Researcher: The target is a BspA family leucine-rich repeat surface protein from Aureococcus anophagefferens virus: MSYVPEFVALYEINPFIILALDNESIRVAVKDYLEGSMKKDAIIKKYGKMKDWNTTNVTDMNNLFYNCFHFNEDISRWDTSNVTTMYNMFSGAFVFNQPIGKWDTSSVIDMICMFYCASNFNQLLDGWNTSKVTHMDRMFYGANNPNGFNLENAPWYSEWYSENAPWYDPEMYALEMHQRIHHASQVEGHLN

The starting design is a 63-residue minibinder: PSEEQLEQFKERIEFVEEYGKENGVSEEDVDAFKDALFQSFAQGNFLKVLPIAEYFKDFVKNR

Predicted complex (target, then binder):
Amino acid sequence: MSYVPEFVALYEINPFIILALDNESIRVAVKDYLEGSMKKDAIIKKYGKMKDWNTTNVTDMNNLFYNCFHFNEDISRWDTSNVTTMYNMFSGAFVFNQPIGKWDTSSVIDMICMFYCASNFNQLLDGWNTSKVTHMDRMFYGANNPNGFNLENAPWYSEWYSENAPWYDPEMYALEMHQRIHHASQVEGHLN
Amino acid sequence: PSEEQLEQFKERIEFVEEYGKENGVSEEDVDAFKDALFQSFAQGNFLKVLPIAEYFKDFVKNR
């Protein structure tokens, strides 16, 4: 009988190693965590509570909480330093309102529709480094703000919008201005 | 809220209900959209009523 006991002990005594999620496993983990019950318990056993997930290996957070209407878990401590795209990440997350203003966004290129109809979201994002972000189209359309696209909480968005106005959708902009004054039926587009 | 704003809100609630039923959307999902509309209206943020209704059309189309 020839084995090294310390190797066996290593497997059994290190219950606190939190496995790193990657682009594929994080999507399965979110789905199962939000489903609840036994599936959530299995994810907690494997990766910890969502607030404690090791996201250092995640580079793609596209659609991660898309149409998660009831999602509001604390993800403020997630490591986002290697994330390059957050396209649609909270689109339709109607109740999401967690303090993500300290996320490292310095590697992010794409924030298109990130908070599209995130209608309860109201957090200070002025500390976000958006210097690499090339696209912010409709990032805050339908989000919790008085103007629909100019946010006190995200002053870099106003700057982006003023520099990229020729690229925004003039029809949607005109419809939004029209909505402040006129009937919403113009927005459905089938009358045109 | 103005009478016009209240009427527009009611129209969007009815749209979500009727379009959802016509397209076989679950009651749970319809209720989530209605709750978002109610919350926006209660906050006095009437500019969100139209975006949420547009989102519902896209949600039905893409599911």
């Amino acid at each position: 009988m020839s084995y090294v006991p310390e190797f066996v002990a290593l497997y059994e005594i290190n219950p606190f190693i939190i496995l790193a999620l990657d682009n594929e496993s994080i999507r399965v983990a979110v789905k199962d965590y939000l489903e609840g019950s036994m599936k959530k318990d299995a994810i907690i056993k494997k990766y910890g509570k969502m607030k404690d997930w090791n996201t250092t290996n995640v580079t793609d957070m596209n659609n991660l909480f898309y149409n998660c209407f009831h999602f509001n878990e604390d993800i403020s401590r997630w490591d986002t330093s290697n994330v390059t795209t957050m396209y649609n990440m909270f689109s339709g997350a109607f109740v999401f309102n967690q303090p993500i203003g300290k996320w490292d966004t310095s590697s992010v290129i794409d924030m298109i529709c990130m908070f599209y109809c995130a209608s309860n979201f109201n957090q200070l994002l002025d500390g976000w480094n958006t210097s690499k972000v090339t696209h912010m189209d409709r990032m805050f359309y339908g989000a919790n703000n008085p103007n629909g696209f100019n946010l006190e909480n995200a002053p870099w968005y106003s700057e982006w919008y003023s520099e990229n106005a020729p690229w925004y959708d003039p029809e949607m902009y005109a419809l939004e201005m029209h909505q402040r004054i006129h009937h919403a039926s113009q927005v459905e587009g089938h009358l045109n | 809220p103005s009478e016009e704003q209240l009427e527009q809100f009611k129209e969007r609630i009815e749209f979500v209900e009727e379009y959802g039923k016509e397209n076989g959307v679950s009651e749970e999902d319809v209720d989530a959209f209605k709750d978002a509309l109610f919350q926006s209206f209660a906050q006095g943020n009437f500019l969100k009523v139209l975006p949420i209704a547009e989102y519902f059309k896209d949600f039905v189309k893409n599911r």

What does the site look like?

Modeller: It is mostly target loops, rich in aromatic and small polar residues. Binder helix 2 rests on target F69 and F94. Helix 3 runs from target N67 and F69, past S91, G92, Y116 and C117, to the loop holding Y141 and G142. All structures here, and all verdicts on whether binding rises, falls or holds, come from computation rather than measurement.

Researcher: What do F46I and K61E, both in binder helix 3, do?

Modeller: Together they are expected to help, and this mutant becomes the current lead. Neither position keeps a contact with the target before or after. The binder shifts and its Q39 gains a hydrogen bond to target N120, so the benefit may be indirect, and neither change can be credited alone.

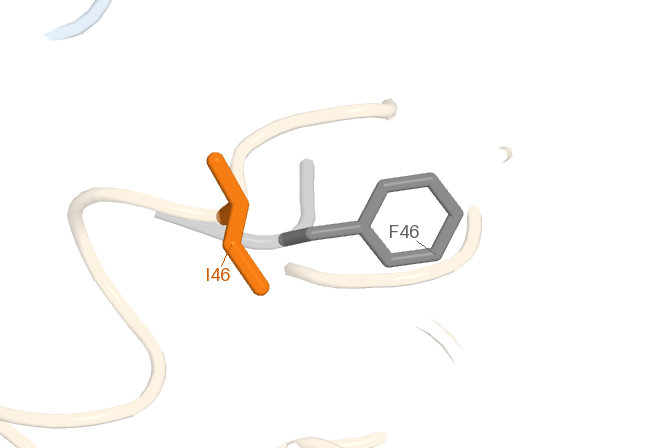
F46I, with no target residue near enough to draw; close-ups show the old side chain in gray, the new in orange and target residues in blue. Dashes in these pictures mark polar contacts in a single prediction; only those that persist from model to model count as bonds in the text.

Researcher: How about Q8L in helix 1 with P51Y in helix 3?

Modeller: That scores below the current lead. L8 finds target A184, while Y51 keeps proline's packing on target Y141 and G142 and adds M177. The binder moves, bringing its L47 against M177 and its E54 into a salt bridge with target R180. These added contacts don't explain the decline.

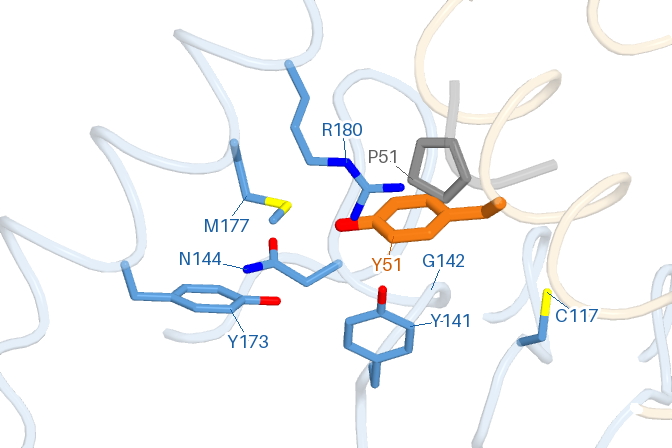
P51Y beside target Y141, G142 and M177.

Researcher: And Q39N in helix 2 with Y55F?

Modeller: The pair is expected to hurt. The shorter N39 loses the hydrogen bond to target N120. Binder Y55 hydrogen-bonds to target N67, S91 and the backbone of S91 and G92. Phenylalanine still packs there, even reaching target Y66 and F94, but without a hydroxyl it makes none of those bonds. Either loss could matter.

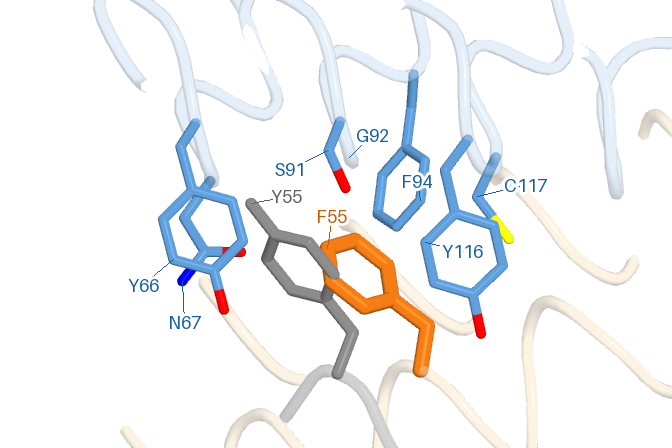
Y55F among target N67, S91, G92 and Y116.

Researcher: What if Y55F comes with K57Q, also in helix 3?

Modeller: It scores below the current lead too. Position 57 has no lasting target contact as either residue, and F55 again trades hydrogen bonds for packing. Since both mutants share Y55F, I infer that this polar patch prefers a ring carrying a hydroxyl.

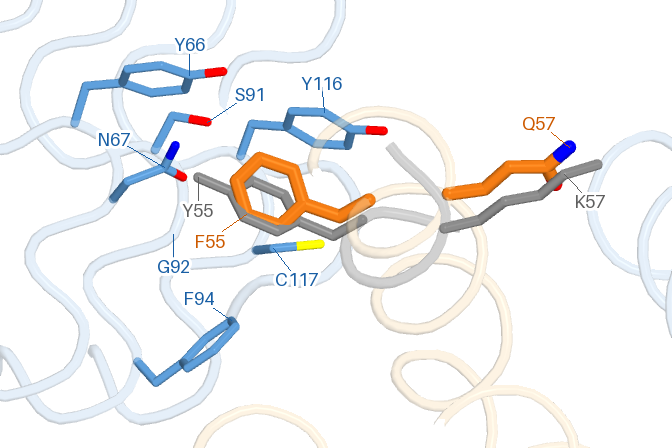
Y55F and K57Q, with target Y66, N67, S91 and F94.

Researcher: What happens with A32S in helix 2 and P51M?

Modeller: They are expected to hurt. S32 stays against target F69 and adds a hydrogen bond to H70, and M51 covers target Y141 and G142 as proline does. However, the binder shifts and its Y55 stops packing on target S91, which may outweigh the new bond.

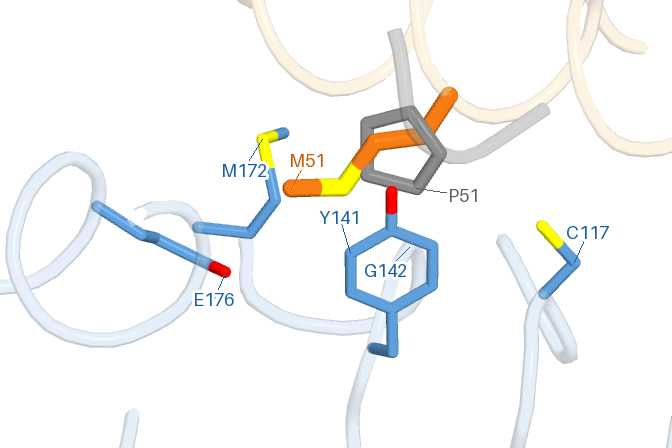
P51M near target C117, Y141 and G142.

Researcher: How does a mutant with D29P in helix 2 and E54K in helix 3 fare?

Modeller: Far below the current lead, with no reliable placement on the target. In the lead, D29 lies against target F69 and E54 hydrogen-bonds to target Y141. Proline can disrupt a helix, and lysine reverses the charge at 54, so either could be responsible.

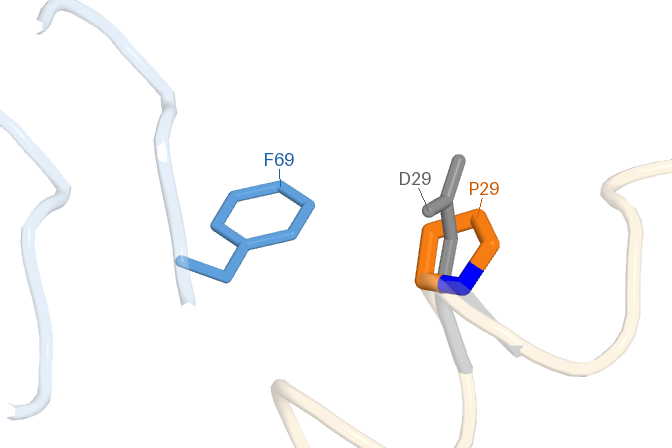
D29P by target F69, with the mutant laid onto the earlier design's pose.

Researcher: What about I52V and D58S in helix 3?

Modeller: These are expected to hurt a great deal, and the binding position becomes uncertain. I52 only grazes target C117 and S119, as D58 does target Y116. Such light contacts don't account for so large a drop, though the changes might affect the binder's own helix or core.

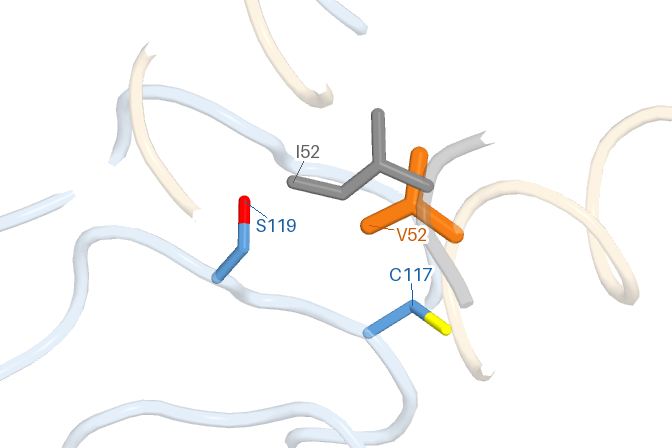
I52V next to target C117 and S119.

Researcher: And Q43E in helix 2 with N45Y in the loop after it?

Modeller: This mutant scores far below the current lead, and no trustworthy complex emerges. In the lead, Q43 brushes target N120 and N45 sits against target N145. A new charge or a bulky ring may fit poorly beside these asparagines, or the binder's turn may need its own asparagine.

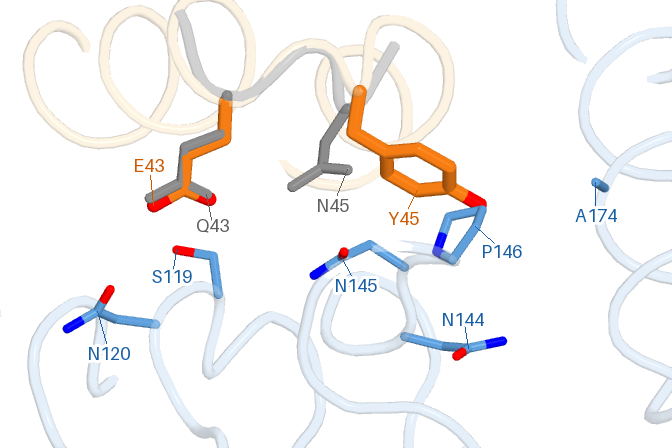
N45Y and Q43E near target N120 and N145, with the mutant laid onto the earlier design's pose.

Researcher: Suppose P51Y is paired with P1M at the binder's N-terminus?

Modeller: That combination is expected to help, and it becomes the current lead. Position 1 stays clear of the target. Y51 packs on target Y141 and G142 and adds Y173, although binder E54 loses its hydrogen bond to Y141. The aromatic packing may contribute, but P51Y scores below the same parent when paired with Q8L, so the accompanying change or the resulting pose seems to matter.

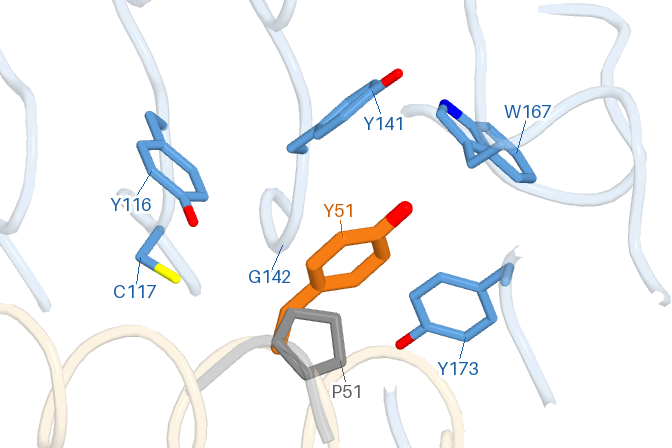
P51Y with target Y141, G142 and Y173, the old binder laid onto the new pose.

Researcher: What do R12K in helix 1 and Y51I do to that design?

Modeller: The mutant scores above it and takes over as the current lead. K12 gives up arginine's packing on target I181, and I51 keeps target Y141 and G142 but leaves Y173. Lost contacts don't explain a gain. Isoleucine may offer a compact nonpolar fit, but its effect can't be separated from R12K.

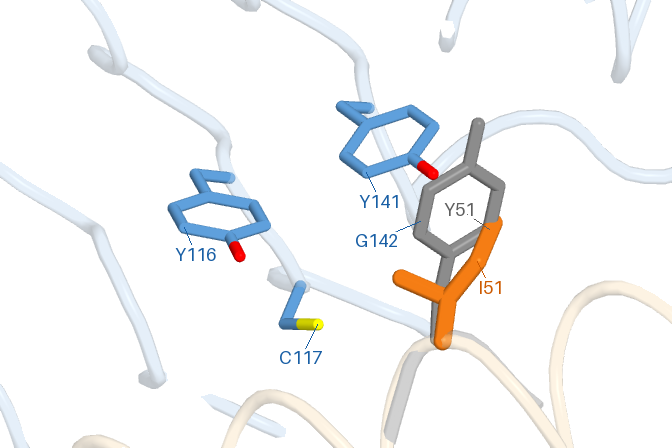
Y51I against target Y141 and G142, the old binder laid onto the new pose.

Researcher: And I51Y together with F59W in helix 3?

Modeller: Expected to hurt badly, leaving no dependable binding arrangement. In the current lead, I51 lies on target Y141 and G142, and F59 on target N67 and F69. An earlier lead accommodates Y51, so I suspect the larger tryptophan, though it is never tested alone.

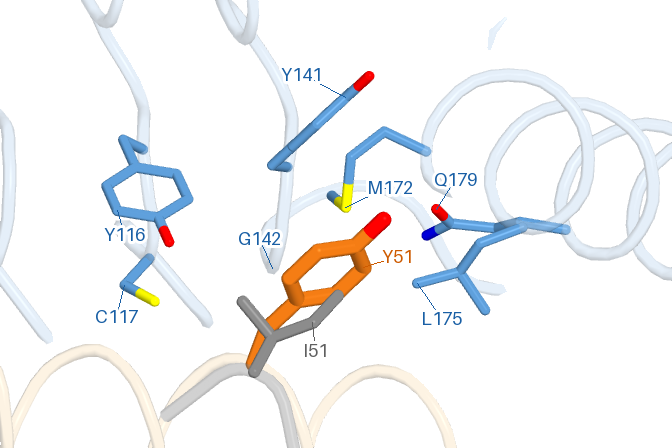
I51Y near target Y116, Y141 and G142.

Researcher: What about Q43K with L47A, early in helix 3?

Modeller: That scores below the current lead. There, Q43 hydrogen-bonds to target N145, whereas K43 bonds to N120. L47 packs on L175 and H178 in a target helix, and the small alanine touches Q179 instead. Losing leucine's nonpolar surface is a plausible cost, as is the switch of hydrogen-bond partner.

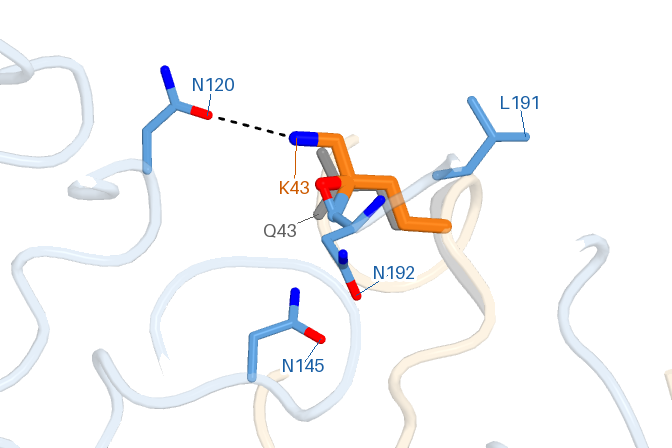
Q43K with target N120 and N145.

Researcher: How do I52F and Y55M compare?

Modeller: They score far below the current lead, and the binder has no convincing placement. Methionine offers neither the ring nor the hydroxyl that Y55 presents to target N67, S91 and G92. Phenylalanine also adds bulk where I52 just reaches target C117 and S119, so both may contribute.

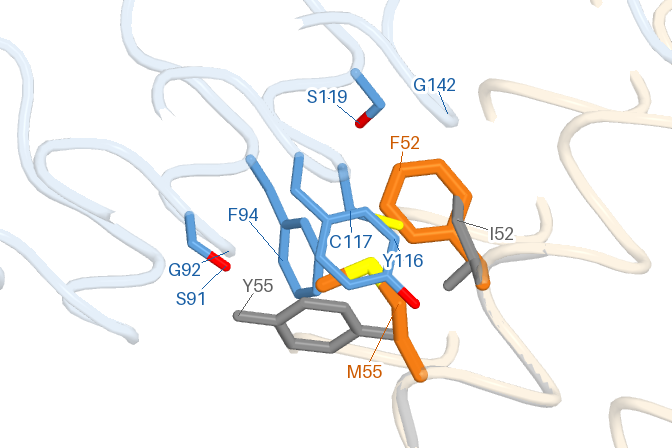
Y55M and I52F near target S91, G92, C117 and S119, with the mutant laid onto the earlier design's pose.

Researcher: What is the prediction for A32S with A36Y in helix 2?

Modeller: The pair is expected to hurt severely, and the complex cannot be placed with confidence. These alanines sit against target F69 and F94, respectively. The earlier mutant with S32 still docks, so tyrosine crowding F94 seems the likelier cause.

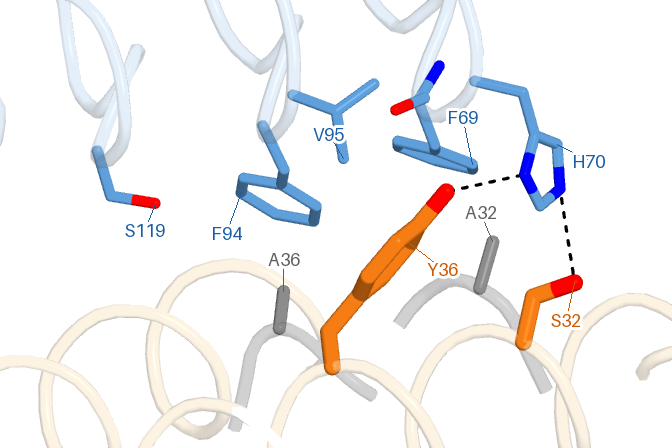
A36Y and A32S facing target F69, H70 and F94.

Researcher: And N45W with Y55E?

Modeller: Far below the current lead, without a credible pose. In the lead, loop residue N45 hydrogen-bonds to the backbone of target N144, and tryptophan is much bulkier. Glutamate removes the ring that Y55 packs on target Y116 and C117, and puts a charge where the hydroxyl bonds to backbone. Either could disrupt the fit.

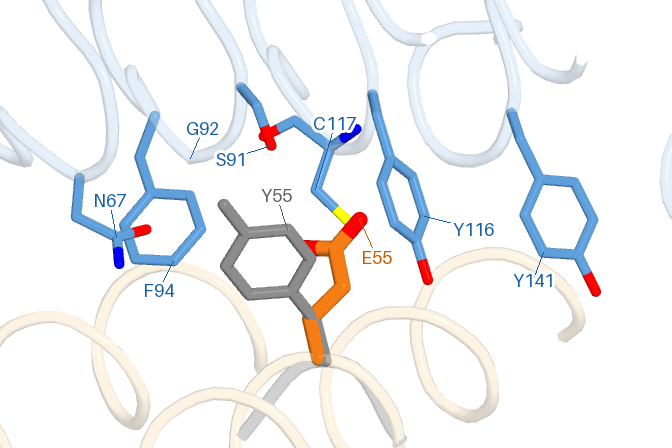
Y55E among target N67, S91, G92 and Y116, with the mutant laid onto the earlier design's pose.

Researcher: Which design is best overall?

Modeller: The one carrying P1M, R12K, F46I, P51I and K61E. It scores far above the start, with a confidently predicted interface, although among those positions only 51 keeps a target contact.

Its sequence is: MSEEQLEQFKEKIEFVEEYGKENGVSEEDVDAFKDALFQSFAQGNILKVLIIAEYFKDFVENR

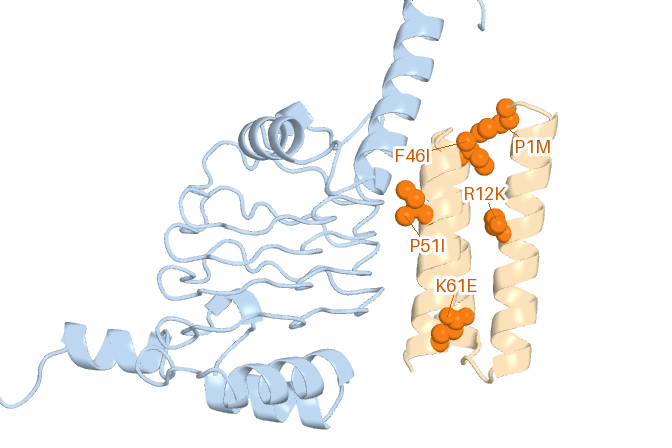
The final complex, with the target pale blue, the binder pale orange and side chains that differ from the start as orange spheres.

Researcher: So what does this target want from a binder?

Modeller: The predictions most clearly favor tyrosine at binder 55, with its ring on target Y116 and C117 and its hydroxyl bonded to N67, S91 and G92. They also favor a close fit over target F69 and F94, made by small A32 and A36 alongside D29, F33 and F59. Binder 51 covers target Y141 and G142, with isoleucine in the best design, while leucine at 47 meets target L175 and H178.

Polar binder residues complete the modelled interface: Q43 bonds to target N145, N45 to the backbone of N144, and K48, which is never varied, to the backbone of S119.

Because changes come in pairs, the cautions are inferences. The predictions favor keeping Y55 and I52, and avoiding large rings at 36 and 45, tryptophan at 59 and proline at 29. Extra contacts alone are no assurance of better predicted binding.